Substitutions in a nanobody against a clostridial DUF2508 protein

The target is a DUF2508 domain-containing protein from Clostridia, possibly a single domain of the full protein. Its site is almost entirely helical, with aromatic and aliphatic side chains lying among charged ones.

Target sequence: MKLFQRGKGAEEDIYRRLSFDPDSNTLVEEIAQARQEIEDAYENFQNASDPDLIDCYIYRGNAAWKRYRFLLRQAKMI

Starting nanobody: EVQLVESGGGLVQPGGSLTLSCAASGSISNFFPMAWYRQAPGKKRELVAEILITGFTDYMDSVKGRFTISRDNAKNSVYLQMNSLRAEDTAVYYCAAVDFRSGTFDYDHWGQGTLVTVSS

Predicted starting complex, target first:
Amino acid sequence: MKLFQRGKGAEEDIYRRLSFDPDSNTLVEEIAQARQEIEDAYENFQNASDPDLIDCYIYRGNAAWKRYRFLLRQAKMI
Amino acid sequence: EVQLVESGGGLVQPGGSLTLSCAASGSISNFFPMAWYRQAPGKKRELVAEILITGFTDYMDSVKGRFTISRDNAKNSVYLQMNSLRAEDTAVYYCAAVDFRSGTFDYDHWGQGTLVTVSS
Repeated sequence: MKLFQRGKGAEEDIYRRLSFDPDSNTLVEEIAQARQEIEDAYENFQNASDPDLIDCYIYRGNAAWKRYRFLLRQAKMI
Repeated sequence: EVQLVESGGGLVQPGGSLTLSCAASGSISNFFPMAWYRQAPGKKRELVAEILITGFTDYMDSVKGRFTISRDNAKNSVYLQMNSLRAEDTAVYYCAAVDFRSGTFDYDHWGQGTLVTVSS
């Protein structure tokens, strides 16, 4: 059983601050996209049985994770 | 539930080497990022090294060329090889993991830490 995490701390604070800054709308959208890409890659990794697809989703997940971390650093500098 | 257990800390002379191990138990995936953090007394906890499934690694600047993070997926283990140790490397070293199933997208699984002391 997976417990739902509550209060993700700095990430939620970043989203709240960015939502009030019109110059940051693109960054908010990019963070959300990267997060979705991680979620999609993990879900597809779990459901794939073909070795090439498994590898595909591993690589996509890693790339999305690196982009997500980069975007969060950018958001903290605003 | 993921549990992380560090080992391999100890007392070592400057210029010496030490290998830290982190054994992960529970349902852990090769998909999840893993890392070593450290915290010296009176300092904030800091990311030392991170490893991803494809072998991508990142290091803090002060340890590049001296430390190597590696991963053995068959043993569910992550290692930190520390060479050319300096007094400034003295800290409690923590193994950490991201579990994307938790929804936090952050390092929220931690071991208890292993002490590394570099002293002449």

Numbering runs sequentially along each chain and follows no antibody scheme. Nothing here was measured in a lab: structures and outcomes alike are computed. Each variant is made from the best design so far, the incumbent, and compared with it.

The first variant is F32I+S102N+D108E. In the binder, CDR1 Phe32 rests on target Tyr42, while CDR3 Ser102 grazes target Gln5 and Asp108 has no steady partner. The variant is predicted to bind less tightly than the incumbent. It cannot be placed reliably on the target. Losing the ring against Tyr42 is a plausible cause, but the three substitutions cannot be separated.

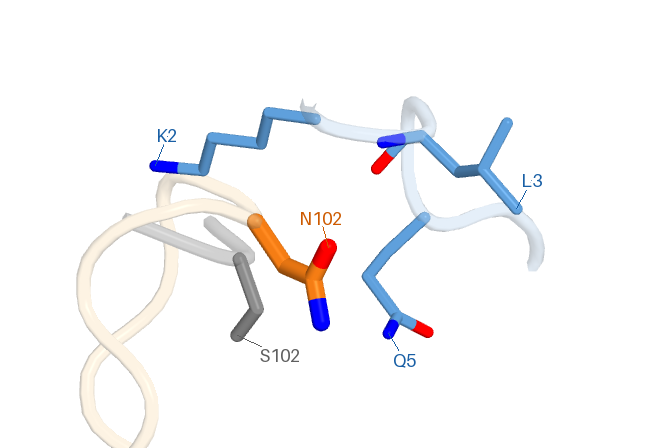
S102N laid onto the earlier pose near target Lys2, Leu3 and Gln5, with the old side chain gray, the new one orange and target residues blue. In every panel, a dashed line is a polar contact in that particular model; a bond that most other predictions lack is treated as absent in the text.

I53M changes a CDR2 isoleucine that lies against target Ile58. On this prediction, it would make binding stronger, and it is carried forward. Met53 keeps Ile58 and also reaches target Phe45, while binder Thr54 settles against target Asn62. The longer, unbranched side chain probably spans this hydrophobic patch more fully.

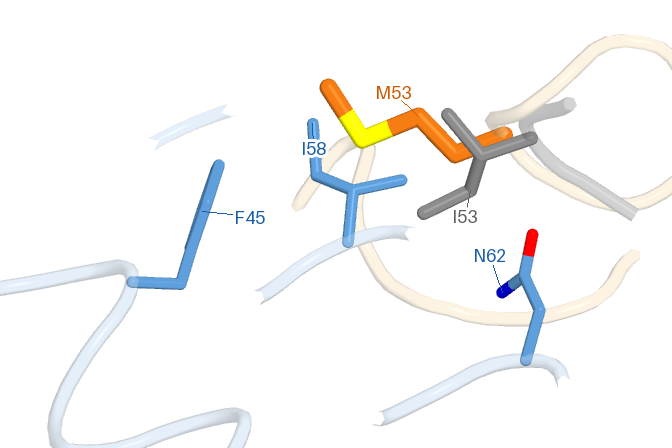
I53M with target Phe45, Ile58 and Asn62.

F100D replaces a CDR3 ring that contacts target Ile38 and Trp65. Computed against the incumbent, the outcome is negative for binding. No dependable pose emerges, but a short, charged carboxylate would presumably pay to shed its water beside these nonpolar groups and gain little in return.

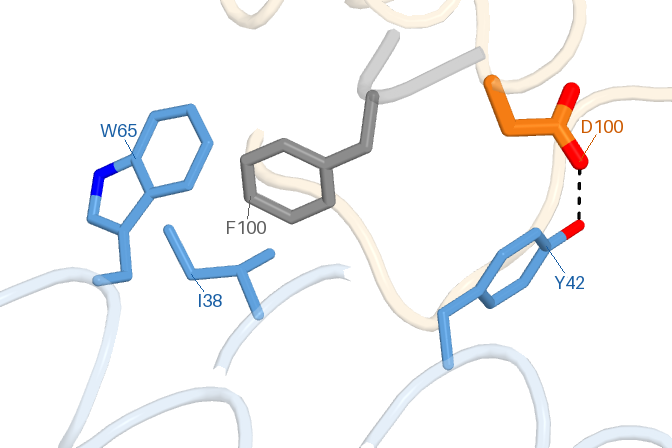
F100D with target Ile38, Tyr42 and Trp65.

L52V+V98I+F100L alters three binder residues around target Trp65, of which Leu52 also touches target Asn62 and Phe100 target Ile38. The modelled complex is less tight than the incumbent's. Ile98 stays on Trp65, but Val52 keeps only Asn62 and Leu100 moves to target Tyr42. Binder Thr54 and Arg101 lose target Ile58 and Tyr42, respectively. Thinner packing around the tryptophan may be responsible.

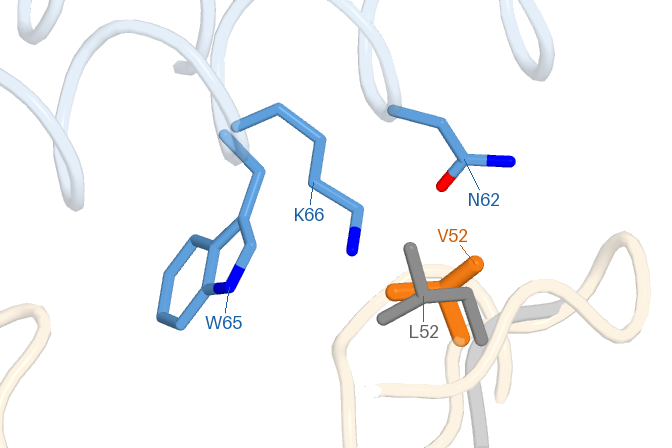
L52V with target Asn62, Trp65 and Lys66.

F100L now comes alone, removing the ring that meets target Ile38 and Trp65. The prediction is that it would weaken binding. Leu100 holds Ile38 but not Trp65, and binder Glu50 loses its hydrogen bond to that tryptophan, although binder Phe105 gains contact with it. Hydrophobicity alone seems insufficient here, since leucine does not bridge both partners.

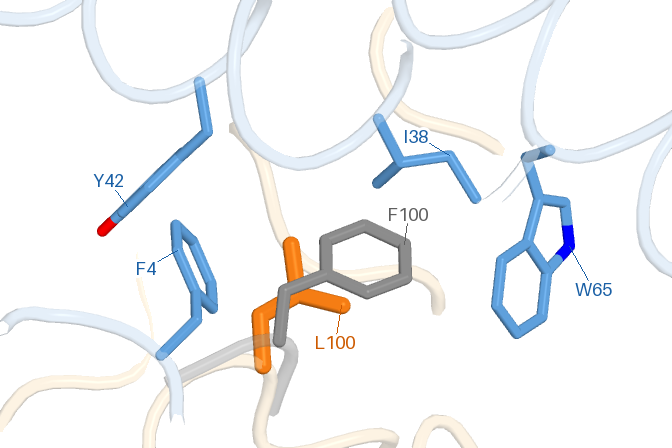
F100L with target Phe4, Ile38, Tyr42 and Trp65.

F100W enlarges the same ring beside target Ile38 and Trp65. Relative to the incumbent, the computed effect on binding is negative. Trp100 leaves both partners to pack against and hydrogen-bond with target Tyr42, which binder Arg101 no longer touches. The indole is probably too large for the space that phenylalanine fills.

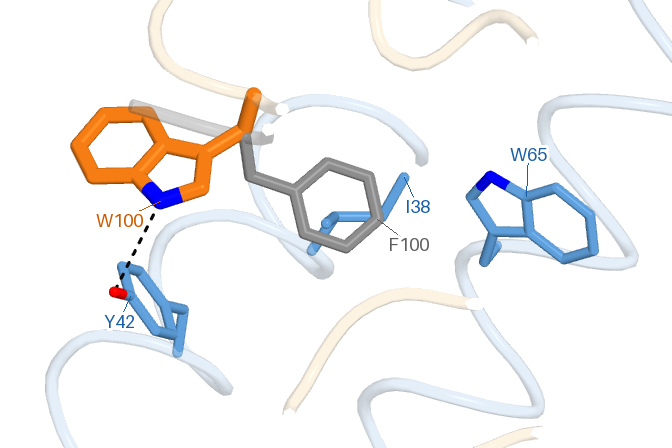
F100W with target Ile38, Tyr42 and Trp65.

P33F+L52V+M53V involves CDR1 and CDR2. Binder Pro33 sits on target Trp65, Leu52 on target Asn62 and Trp65, and Met53 on target Phe45 and Ile58. This variant is predicted to bind far less tightly than the incumbent. Its placement is too uncertain to read contacts from. Crowding at position 33, an altered loop backbone and shorter CDR2 side chains could each contribute.

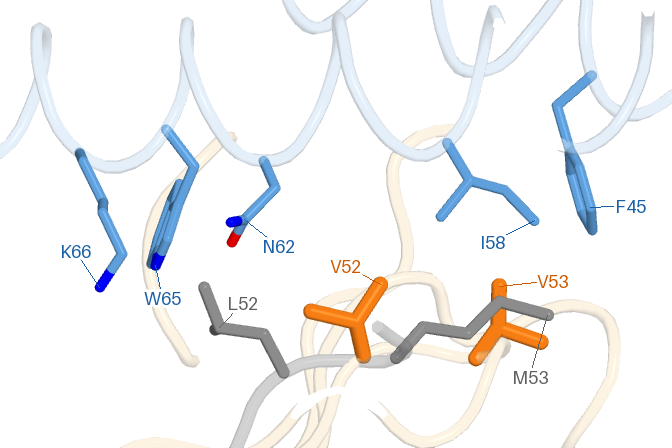
L52V and M53V with target Phe45, Ile58, Asn62, Trp65 and Lys66.

T54L replaces a CDR2 threonine that touches target Ile58, Tyr59 and Asn62 and hydrogen-bonds to that asparagine. On this prediction, binding would be stronger, and the variant becomes the incumbent. Leu54 keeps Ile58 and Tyr59, while Asn62 now bonds to the backbone of binder Met53. Binder Glu50 switches its salt bridge from target Arg69 to Lys66, and framework Tyr37 hydrogen-bonds to Arg69. Leucine likely suits this nonpolar surface better, and the rearranged polar contacts may offset the missing hydroxyl.

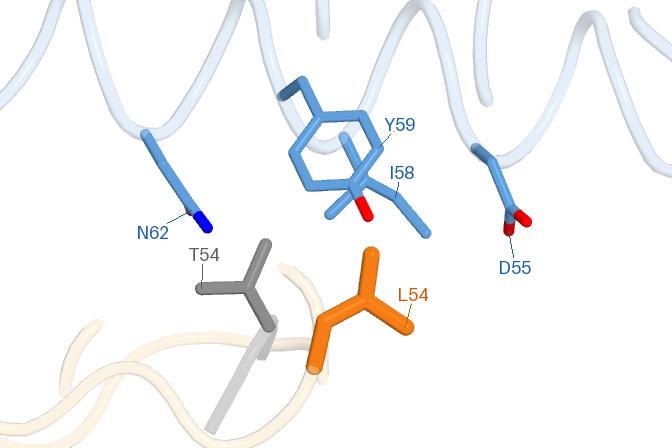
T54L with target Asp55, Ile58, Tyr59 and Asn62.

S102G removes a CDR3 side chain with no persistent target contact. The computed outcome is about flat for binding, so the incumbent stays. Gly102 has no steady partner either, suggesting that the serine contributes little.

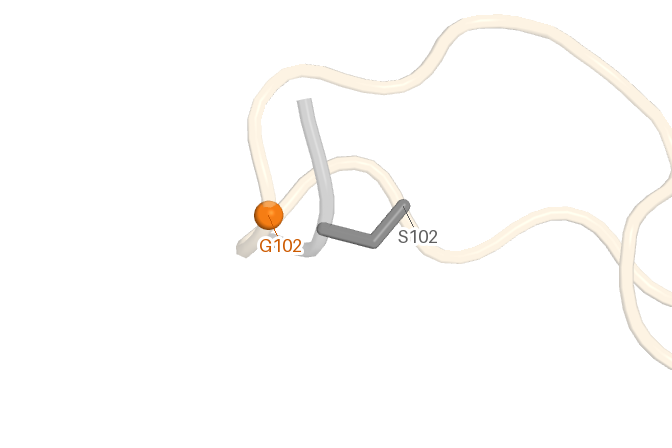
S102G with the old binder laid onto the new pose and no target residue near enough to draw.

M34V changes a CDR1 residue that also lacks a steady target partner. The modelled complex is about as tight as the incumbent's, and the substitution is not kept. Val34 makes no lasting contact. Elsewhere, binder Phe31 gains target Gly61, while binder Tyr37, Asp106 and Tyr107 lose target Arg69. Either these changes balance or the Arg69 contacts are worth little.

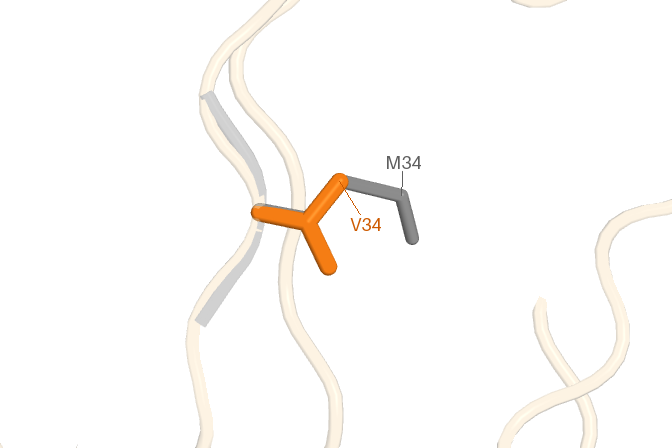
M34V with the old binder overlaid on the new pose and no target residue within drawing range.

E50I replaces a CDR2 glutamate that leans on target Trp65, hydrogen-bonds to it and forms a salt bridge with target Lys66. The prediction is that it would make binding far weaker. No reliable pose results. Isoleucine can neither accept a hydrogen bond from the indole nor pair with the lysine, which probably explains the loss.

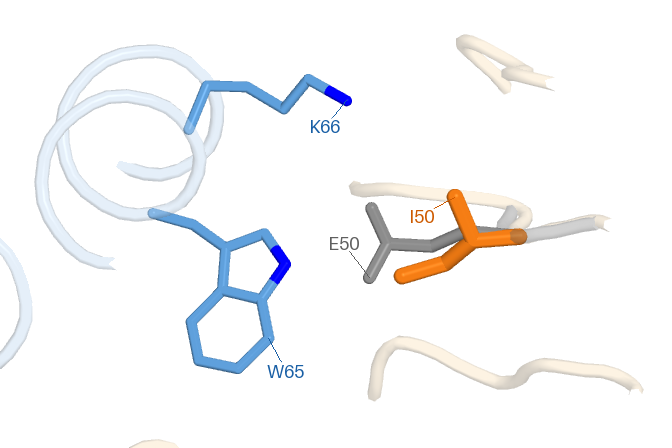
E50I laid onto the earlier pose, with target Trp65 and Lys66.

S102G+G103R+D108Q lies within CDR3, where Gly103 makes a backbone hydrogen bond to target Arg35 and the other two residues have no regular partner. Computed against the incumbent, the outcome is positive for binding, and all three substitutions are carried forward. Arg103 retains the backbone bond, Gly102 brushes Arg35 and Gln108 stays unengaged. Binder Thr104 gains target Glu12, while binder Asp106 loses its salt bridge to target Arg69. Since S102G alone was flat, the gain probably needs at least one of the other two. A more positive loop may suit target Glu11 and Glu12, though Arg103 shows no salt bridge.

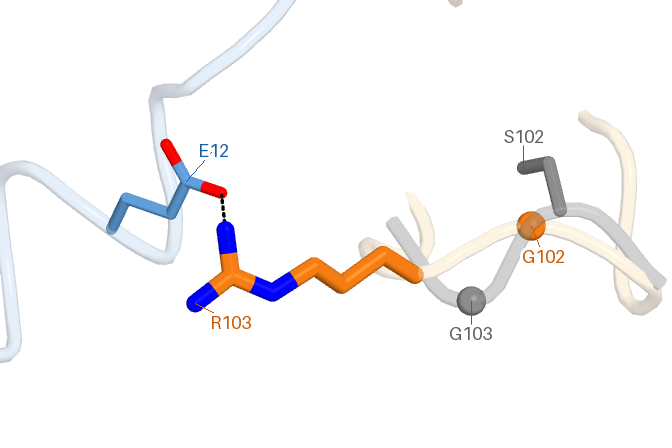
G103R and S102G near target Glu12, with the old binder laid onto the new pose.

F56T exchanges a CDR2 ring that rests on target Tyr59. The variant is predicted to bind far less tightly than the incumbent. Thr56 only skims target Asn62. Binder Glu50 loses its bridge to target Lys66, and binder Phe100 leaves target Ile38 and Trp65 for Tyr42, as binder Phe32 picks up Ile38. The ring at position 56 may therefore help seat the whole interface.

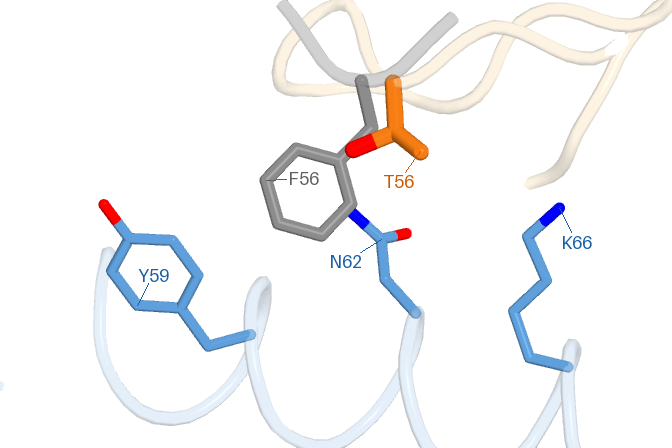
F56T with target Tyr59, Asn62 and Lys66.

M53L+R103P+D106N changes binder Met53, on target Phe45 and Ile58; Arg103, backbone-bonded to target Arg35; and Asp106, in glancing contact with target Gly9 and Ala10. On this prediction, binding would be much weaker. Leu53 keeps Ile58 and the backbone bond to target Asn62 but loses Phe45. Pro103 still bonds to Arg35, Asn106 grazes target Arg69 and Ile78, and binder Thr104 loses target Glu12. Shorter reach at position 53 or a stiffer CDR3 could be responsible, but neither is isolated.

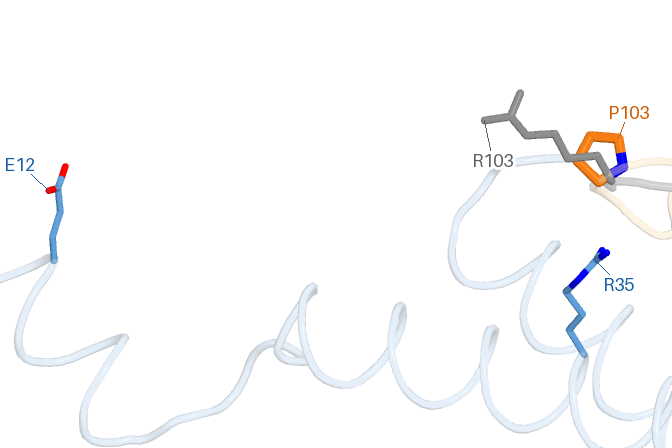
R103P with target Glu12 and Arg35.

F32Y adds a hydroxyl to the CDR1 ring lying against target Tyr42. The computed effect on binding, relative to the incumbent, is strongly negative. Tyr32 still meets Tyr42, and the only contact lost is between binder Thr104 and target Glu12. The contacts do not explain so large a drop.

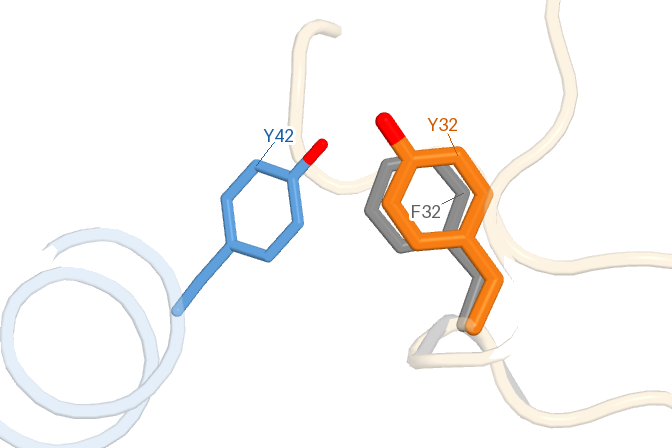
F32Y with target Tyr42.

F105G removes a CDR3 ring nestled among target Arg35, Ile38, Glu39 and Tyr68, from a residue whose backbone bonds to target Glu11. The modelled complex is far less tight than the incumbent's. The pose shifts, leaving Gly105 with only a backbone hydrogen bond to Tyr68. Binder Glu50 trades target Lys66 for Arg69, binder Phe31 gains target Ile58, and binder Thr104 loses target Glu12. The ring likely anchors CDR3, and glycine both empties that space and loosens the loop.

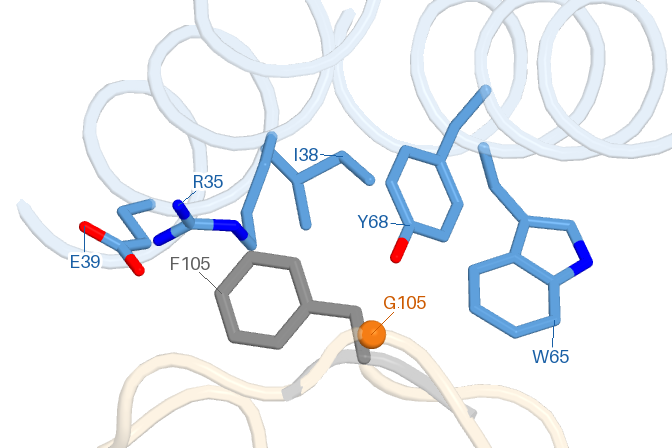
F105G with target Arg35, Ile38, Glu39, Trp65 and Tyr68.

The best design overall carries I53M+T54L+S102G+G103R+D108Q. It is predicted to bind far better than the starting nanobody, with moderate confidence in the modelled interface.

Final nanobody: EVQLVESGGGLVQPGGSLTLSCAASGSISNFFPMAWYRQAPGKKRELVAEILMLGFTDYMDSVKGRFTISRDNAKNSVYLQMNSLRAEDTAVYYCAAVDFRGRTFDYQHWGQGTLVTVSS

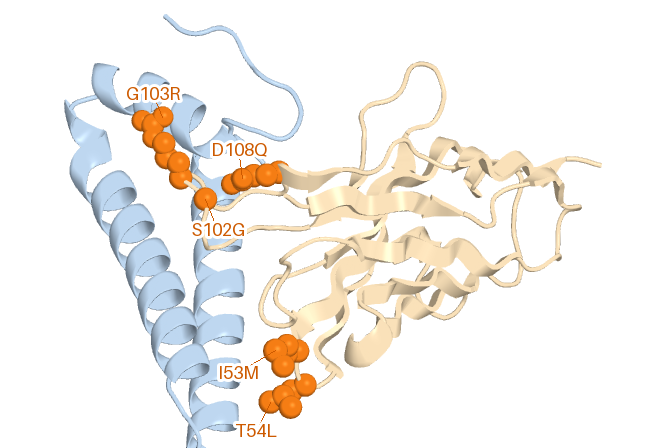
The final complex, with the target pale blue, the binder pale orange and side chains that differ from the start as orange spheres.

For this target, the predictions favor a closely fitted hydrophobic surface supported by a few polar contacts. They prefer phenylalanine at four binder positions: 32 against target Tyr42, 56 against target Tyr59, 100 across target Ile38 and Trp65, and 105 among target Arg35, Ile38, Glu39 and Tyr68. In CDR2 they favor methionine at 53 to span target Phe45 and Ile58, leucine at 54 over target Ile58 and Tyr59, and glutamate at 50 to engage target Trp65 and Lys66. Binder Pro33, Leu52 and Val98 also surround Trp65, though they were changed only in combinations. In CDR3, Gly102, Arg103 and Gln108 are favored as a set.

The predictions argue against making binder position 50 nonpolar, thinning the packing around target Trp65, or replacing those phenylalanines with small or charged residues. Even another aromatic can cost predicted binding, as tryptophan does at position 100 and tyrosine at position 32.